Target, a 5-hydroxyisourate hydrolase from core chlorophytes: MFGGAGEPGPPPAPAAAARADAPPLRSPITTHVLDTCLGRPAPGVGVTLARLAPGSAAAWELVAAGATNRDGRIPDLLPPADWVQPGHYRITFDVAEYQARCAAEQPAFFGPAASGGPARRFYPSVSVEFEIQPQQAREHFHVPLTWNPFGYSTYRGS

Starting nanobody: QVQLVESGGRLVQTGGSLRLSCAASGDTSGIIGMGWFRQAPGKEREFVAAIDWDDGETYYADSVAGRFTISRDNAKNTVALQMNSLKPEDTAIYYCAALKKLRGRVYIAYWGQGTQVTVSS

The site is a patch of target strands, including T48, W60 to L62, R90 and T92, with neighboring loops. The nanobody's CDR3 runs alongside it, with I108 forming backbone hydrogen bonds to target W60 and L62. From the nanobody's framework, F37, R45 and W111 meet target A59, G55 and E61, respectively.

All structures and binding effects here are computed, not measured. Numbering is sequential along each chain, with no antibody scheme. Every substitution falls in the nanobody's CDR3, and each mutant is built on and compared with the incumbent, the best design so far.

Q: What do K101R and I108Y do to the starting design?

A: They are predicted to improve binding greatly, making this mutant the incumbent. Y108 keeps isoleucine's backbone bonds and its packing on target A59, while position 101 has no steady contact either way. The pose shifts: binder R103 reaches target D94 and binder A109 reaches target L62, while binder R45 and W111 lose hydrogen bonds. Neither substitution can be credited alone.

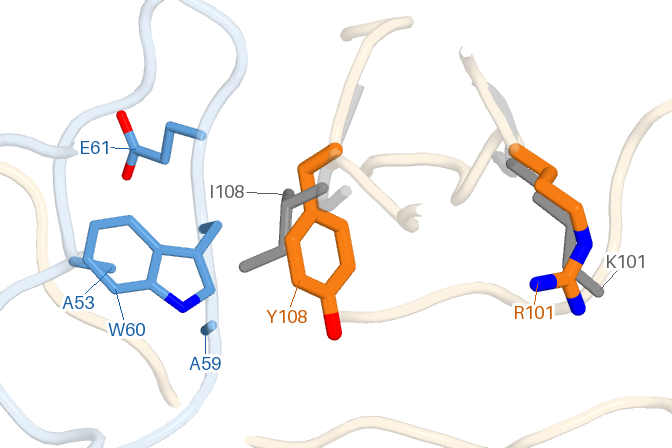
I108Y and K101R with target A59, W60 and E61; close-ups show old side chains in gray, new ones in orange and target residues in blue. Each close-up shows one of several predicted models, with close polar atoms joined by dashes; the text counts only contacts that most of the models share.

Q: How do R103I, Y107H and A109G fare?

A: They are predicted to impair binding severely, and no reliable pose emerges. In the incumbent, R103 hydrogen-bonds to target T48 and the G66 backbone, which isoleucine's side chain cannot do. Y107 covers target T48, A50 and L62, and A109 also touches L62, so the smaller replacements may strip away packing too.

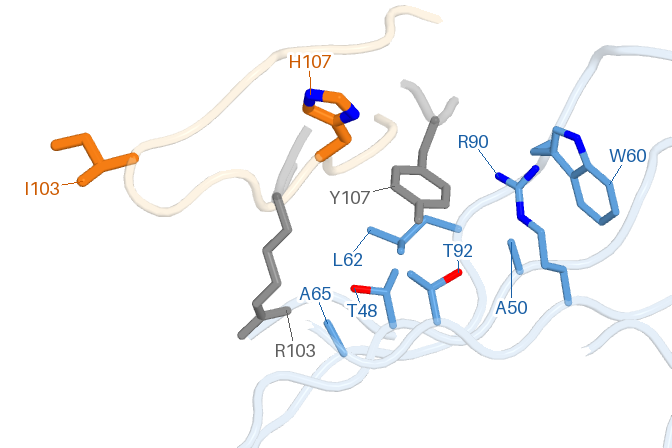
Y107H and R103I overlaid on the incumbent's pose, with target T48, A50 and L62.

Q: What about L102D with R105L?

A: The pair is predicted to impair binding. D102 gives up leucine's contact with target L62. L105 still lies against target T92 and removes a positive charge near target R90, but loses arginine's hydrogen bonds to target S125 and S127. The pose shifts, and either loss could contribute.

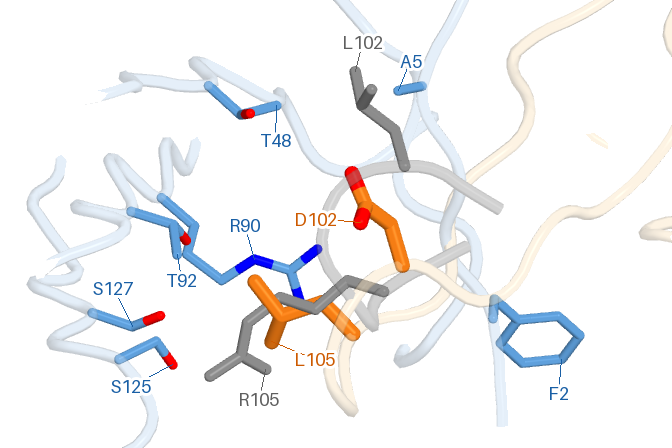
R105L and L102D with target R90, T92, S125 and S127.

Q: What happens with R105Y, Y107N and Y108H?

A: Predicted binding is greatly impaired, and the model cannot place the nanobody with confidence. Asparagine and histidine offer less nonpolar surface than the tyrosines they replace, which may matter against target L62 and A59.

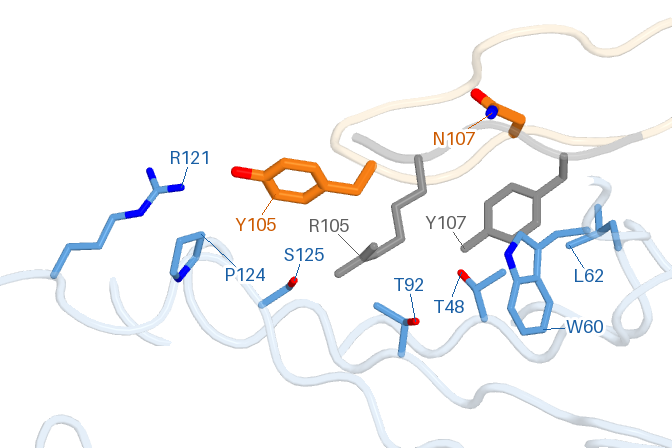
R105Y and Y107N overlaid on the incumbent's pose, with target T48, L62 and T92.

Q: Where do L102R, R103G and Y108W lead?

A: To a large predicted impairment. W108 keeps the backbone bonds and rests on target E61 as well as A59. However, R102 only grazes target T48 and A65, and G103 loses arginine's packing and hydrogen bonds. Those losses look likelier causes than the tryptophan.

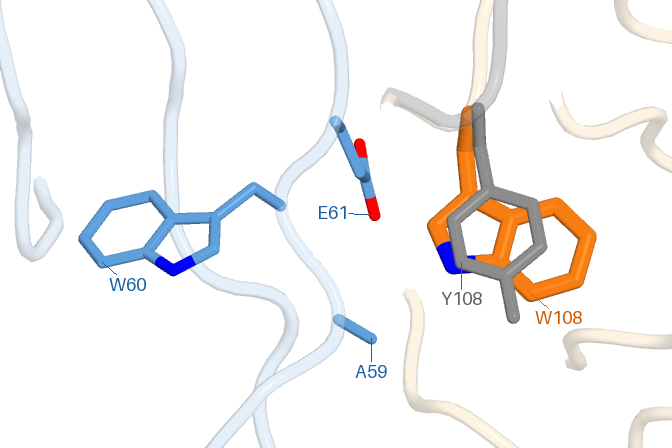
Y108W with target A59, W60 and E61.

Q: And L102H, Y107R and Y108R?

A: These are predicted to impair binding heavily, leaving no dependable pose. All three original side chains lie against nonpolar groups, on target L62 or A59, which plausibly make poor partners for polar or charged replacements.

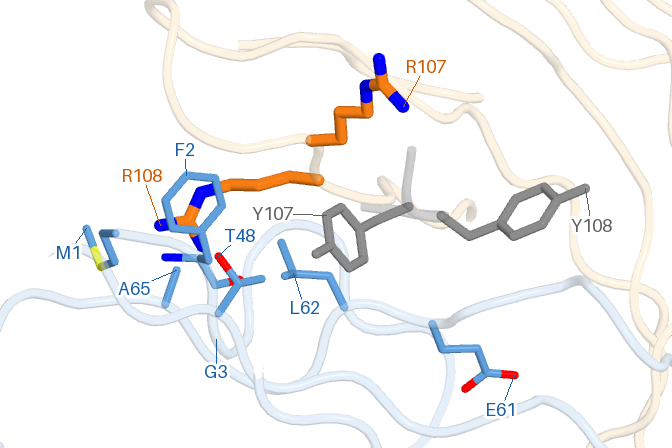
Y107R and Y108R overlaid on the incumbent's pose, with target T48, E61 and L62.

Q: What is the effect of L102I with Y108E?

A: Binding is predicted to be much impaired, and the pose is uncertain. Isoleucine preserves the nonpolar character of 102, though with a different shape. Glutamate is the more drastic substitution, replacing a ring on target A59 with a negative charge that could end up near target E61.

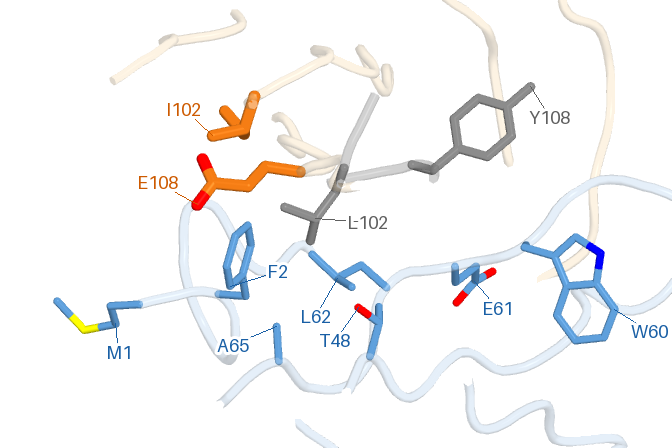
Y108E and L102I overlaid on the incumbent's pose, with target W60, E61 and L62.

Q: How does the nanobody respond to R103H and Y107E?

A: The prediction is a steep impairment, without a trustworthy pose. Histidine may lack the reach for arginine's hydrogen bonds, and glutamate puts a charge where a ring covered target A50 and L62.

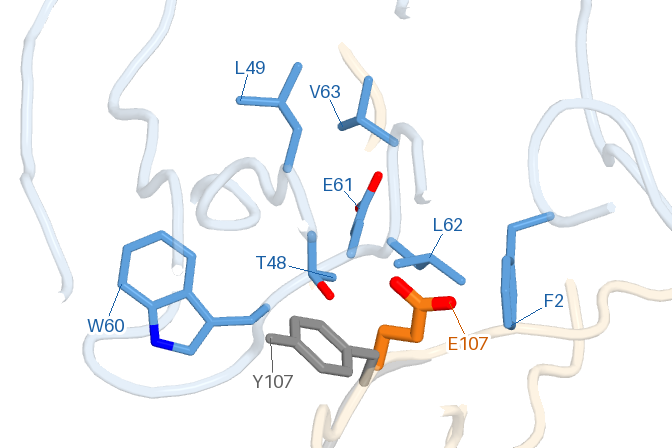
Y107E overlaid on the incumbent's pose, with target T48, W60 and L62.

Q: What comes of L102N and Y108F?

A: They are predicted to impair binding. F108 reproduces tyrosine's contacts, and binder F37 gains one with target E61. N102 leaves target L62 and merely brushes T48, making the lost leucine the more visible suspect, though tyrosine's missing hydroxyl could also matter.

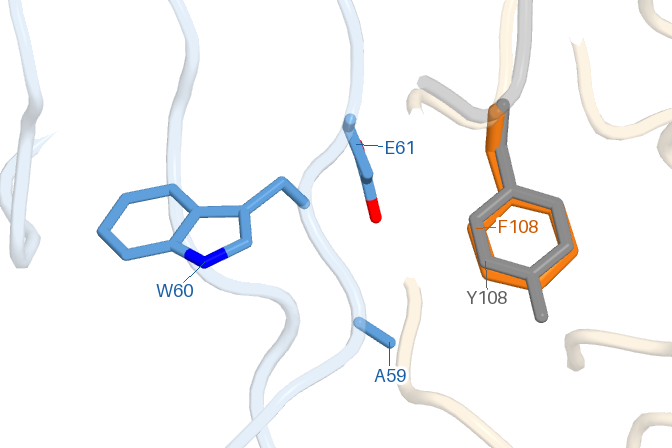
Y108F with target A59, W60 and E61.

Q: What if R105P is paired with Y108H?

A: A large impairment is predicted, with no convincing pose. Proline cannot supply arginine's bonds to the target serines and may distort the loop, while histidine puts a smaller, more polar ring by target A59.

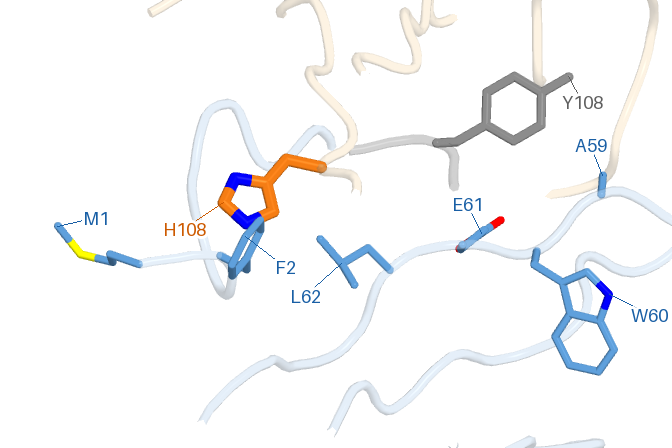
Y108H overlaid on the incumbent's pose, with target A59, W60 and E61.

Q: How about R105I with Y108A?

A: This is also predicted to impair binding greatly, and the model settles on no pose. Isoleucine's side chain cannot hydrogen-bond to target S125 or S127. Alanine could in principle keep the backbone bonds at 108, but offers little to pack on target A59.

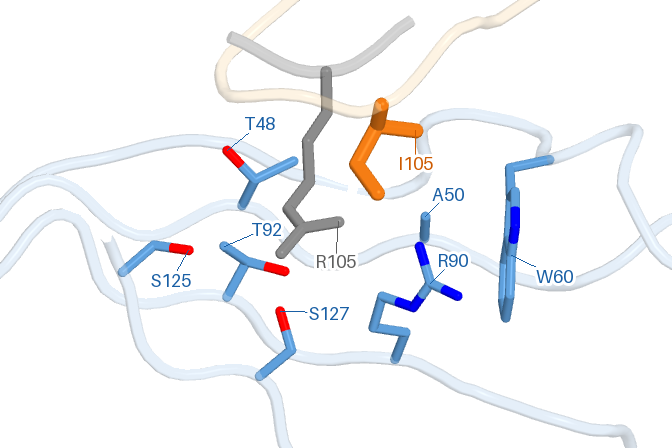
R105I with target R90, T92, S125 and S127.

Q: What do K100G, L102M and Y108G bring?

A: A severe predicted impairment and an unresolved pose. K100 has no steady target contact to lose, and methionine remains nonpolar. Still, two new glycines could loosen CDR3, and G108 has no side chain to set against target A59.

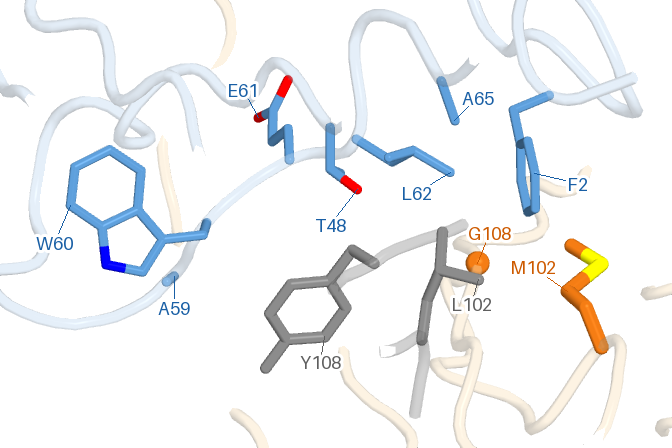
Y108G and L102M overlaid on the incumbent's pose, with target A59, W60 and L62.

Q: What follows from Y107G and A109L?

A: Modelled binding is sharply impaired, and no firm placement is found. Both positions touch target L62 in the incumbent. Glycine removes the ring entirely, and leucine may be too bulky for alanine's spot.

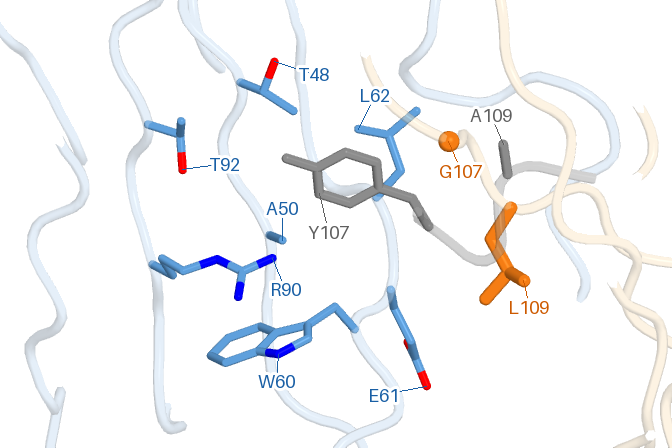
Y107G and A109L overlaid on the incumbent's pose, with target T48, A50 and L62.

Q: What does Y107F do alone?

A: It is predicted to impair binding. Phenylalanine meets the same target residues as tyrosine, T48, A50 and L62, while the pose shifts and binder L102 gains contact with target T48. These contacts do not explain the drop.

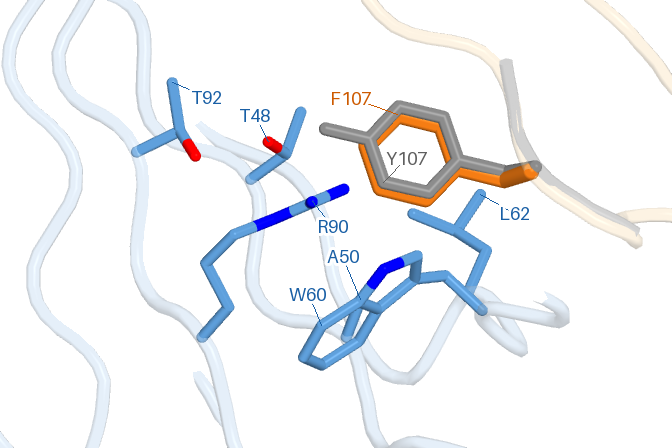
Y107F with target T48, A50 and L62.

Q: How do R103W, V106W and Y107R turn out?

A: They are predicted to impair binding strongly, with no credible pose. Tryptophans replace R103, with its hydrogen bonds, and V106, which only skims target W60. As in the earlier mutant with R107, a charge beside target L62 may be unwelcome.

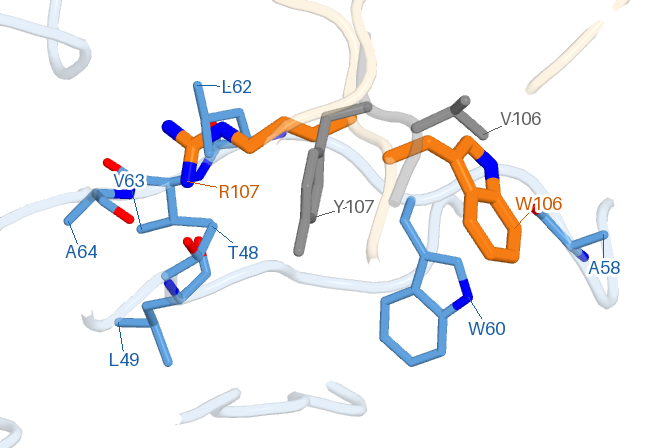
Y107R and V106W overlaid on the incumbent's pose, with target T48, W60 and L62.

Q: And L102I, R103T and A109L together?

A: Predicted binding is again greatly impaired, and the pose is undetermined. Threonine is probably too short to span target G46 and D94 as arginine does, and the other substitutions reshape side chains that touch target L62.

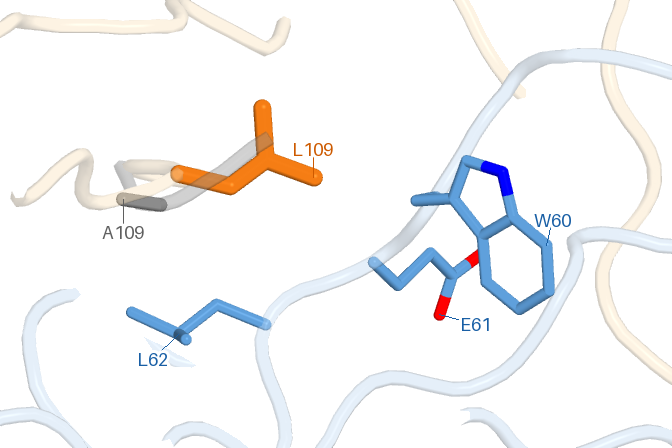
A109L overlaid on the incumbent's pose, with target W60, E61 and L62.

Q: What does V106R do alone?

A: It is predicted to improve binding, and this mutant becomes the incumbent. Like valine, arginine makes only glancing contact with target W60. Binder F37 picks up packing on target A59, but the contacts offer no clear reason for the gain.

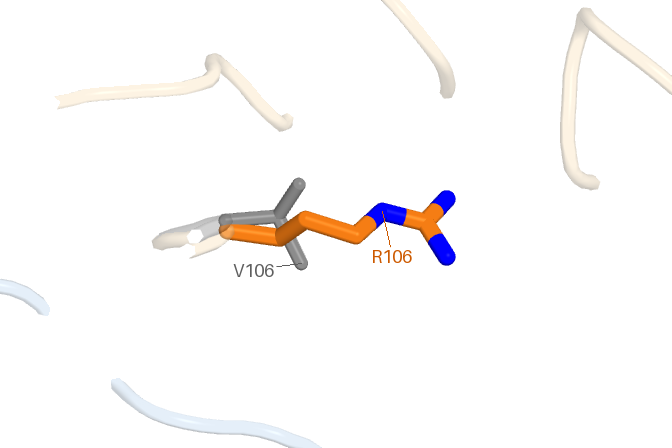
A close-up of V106R, with no target residue near enough to be drawn.

Q: What happens with R103Y, R105Q and Y107F?

A: Together they are predicted to improve binding, and all three are kept. Y103 trades arginine's hydrogen bonds for a ring lying across target G46, V47, T48 and D94, plus a backbone bond to target S125. Q105 keeps a hydrogen bond to target S127 and adds one to R90, plausibly turning charge repulsion into attraction. F107 stays on target T48 and L62 and exchanges A50 for W60.

Elsewhere, binder E44 forms a salt bridge with target R51, the binder's R106 backbone bonds to target R90, and binder L102 leaves target L62. No substitution gets sole credit. Since Y107F alone was unfavorable, either its context has changed or the other two outweigh it.

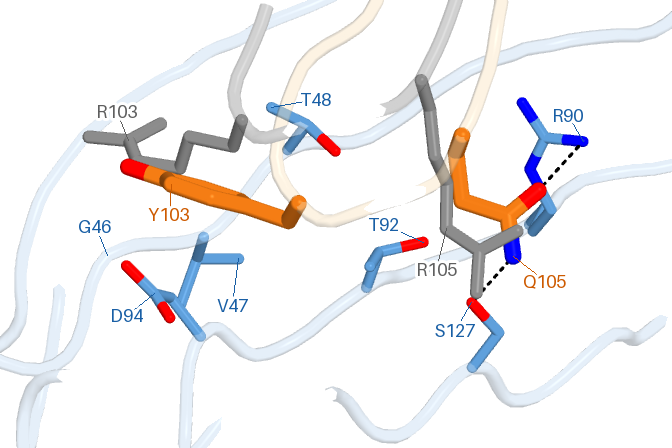
R103Y and R105Q with target G46, V47, T48, R90, D94 and S127.

That mutant is the best overall, carrying K101R, R103Y, R105Q, V106R, Y107F and I108Y. It has a confidently modelled interface and is predicted to bind far better than the start.

Final nanobody: QVQLVESGGRLVQTGGSLRLSCAASGDTSGIIGMGWFRQAPGKEREFVAAIDWDDGETYYADSVAGRFTISRDNAKNTVALQMNSLKPEDTAIYYCAALKRLYGQRFYAYWGQGTQVTVSS

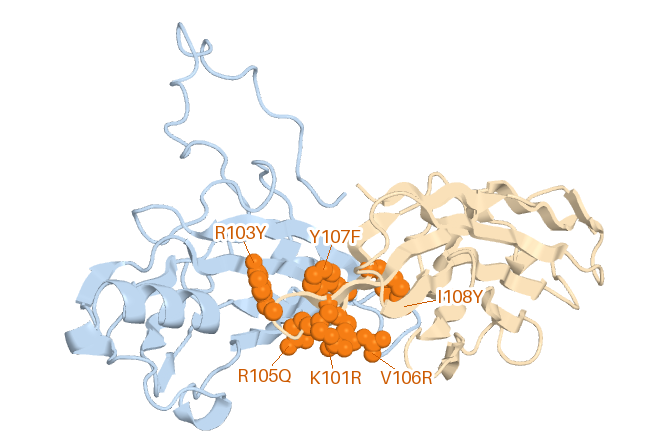
The final complex, with the target pale blue, the nanobody pale orange and side chains that differ from the start as orange spheres.

The predictions favor a CDR3 whose backbone at 108 pairs with target W60 and L62, with tyrosine there resting on A59. They favor an aromatic ring at binder 107 over target T48 and L62, tyrosine or arginine at 103 reaching target G46 and D94, and a hydrogen-bonding side chain at 105, with neutral glutamine suiting target R90 and S127. The best design also keeps L102 and a small A109, and has arginine at 106 for unclear reasons.

The framework contributes too: binder F37 and F47 lie against the target's A53 to A59 loop, while binder E44 and R45 form salt bridges with target R51 and E61.

The predictions disfavor mutants with charged or small residues at 107 or 108, short side chains at 103, nonpolar ones at 105, polar ones at 102, or leucine at 109. These were all tried in combinations, so the blame at any single position remains an inference.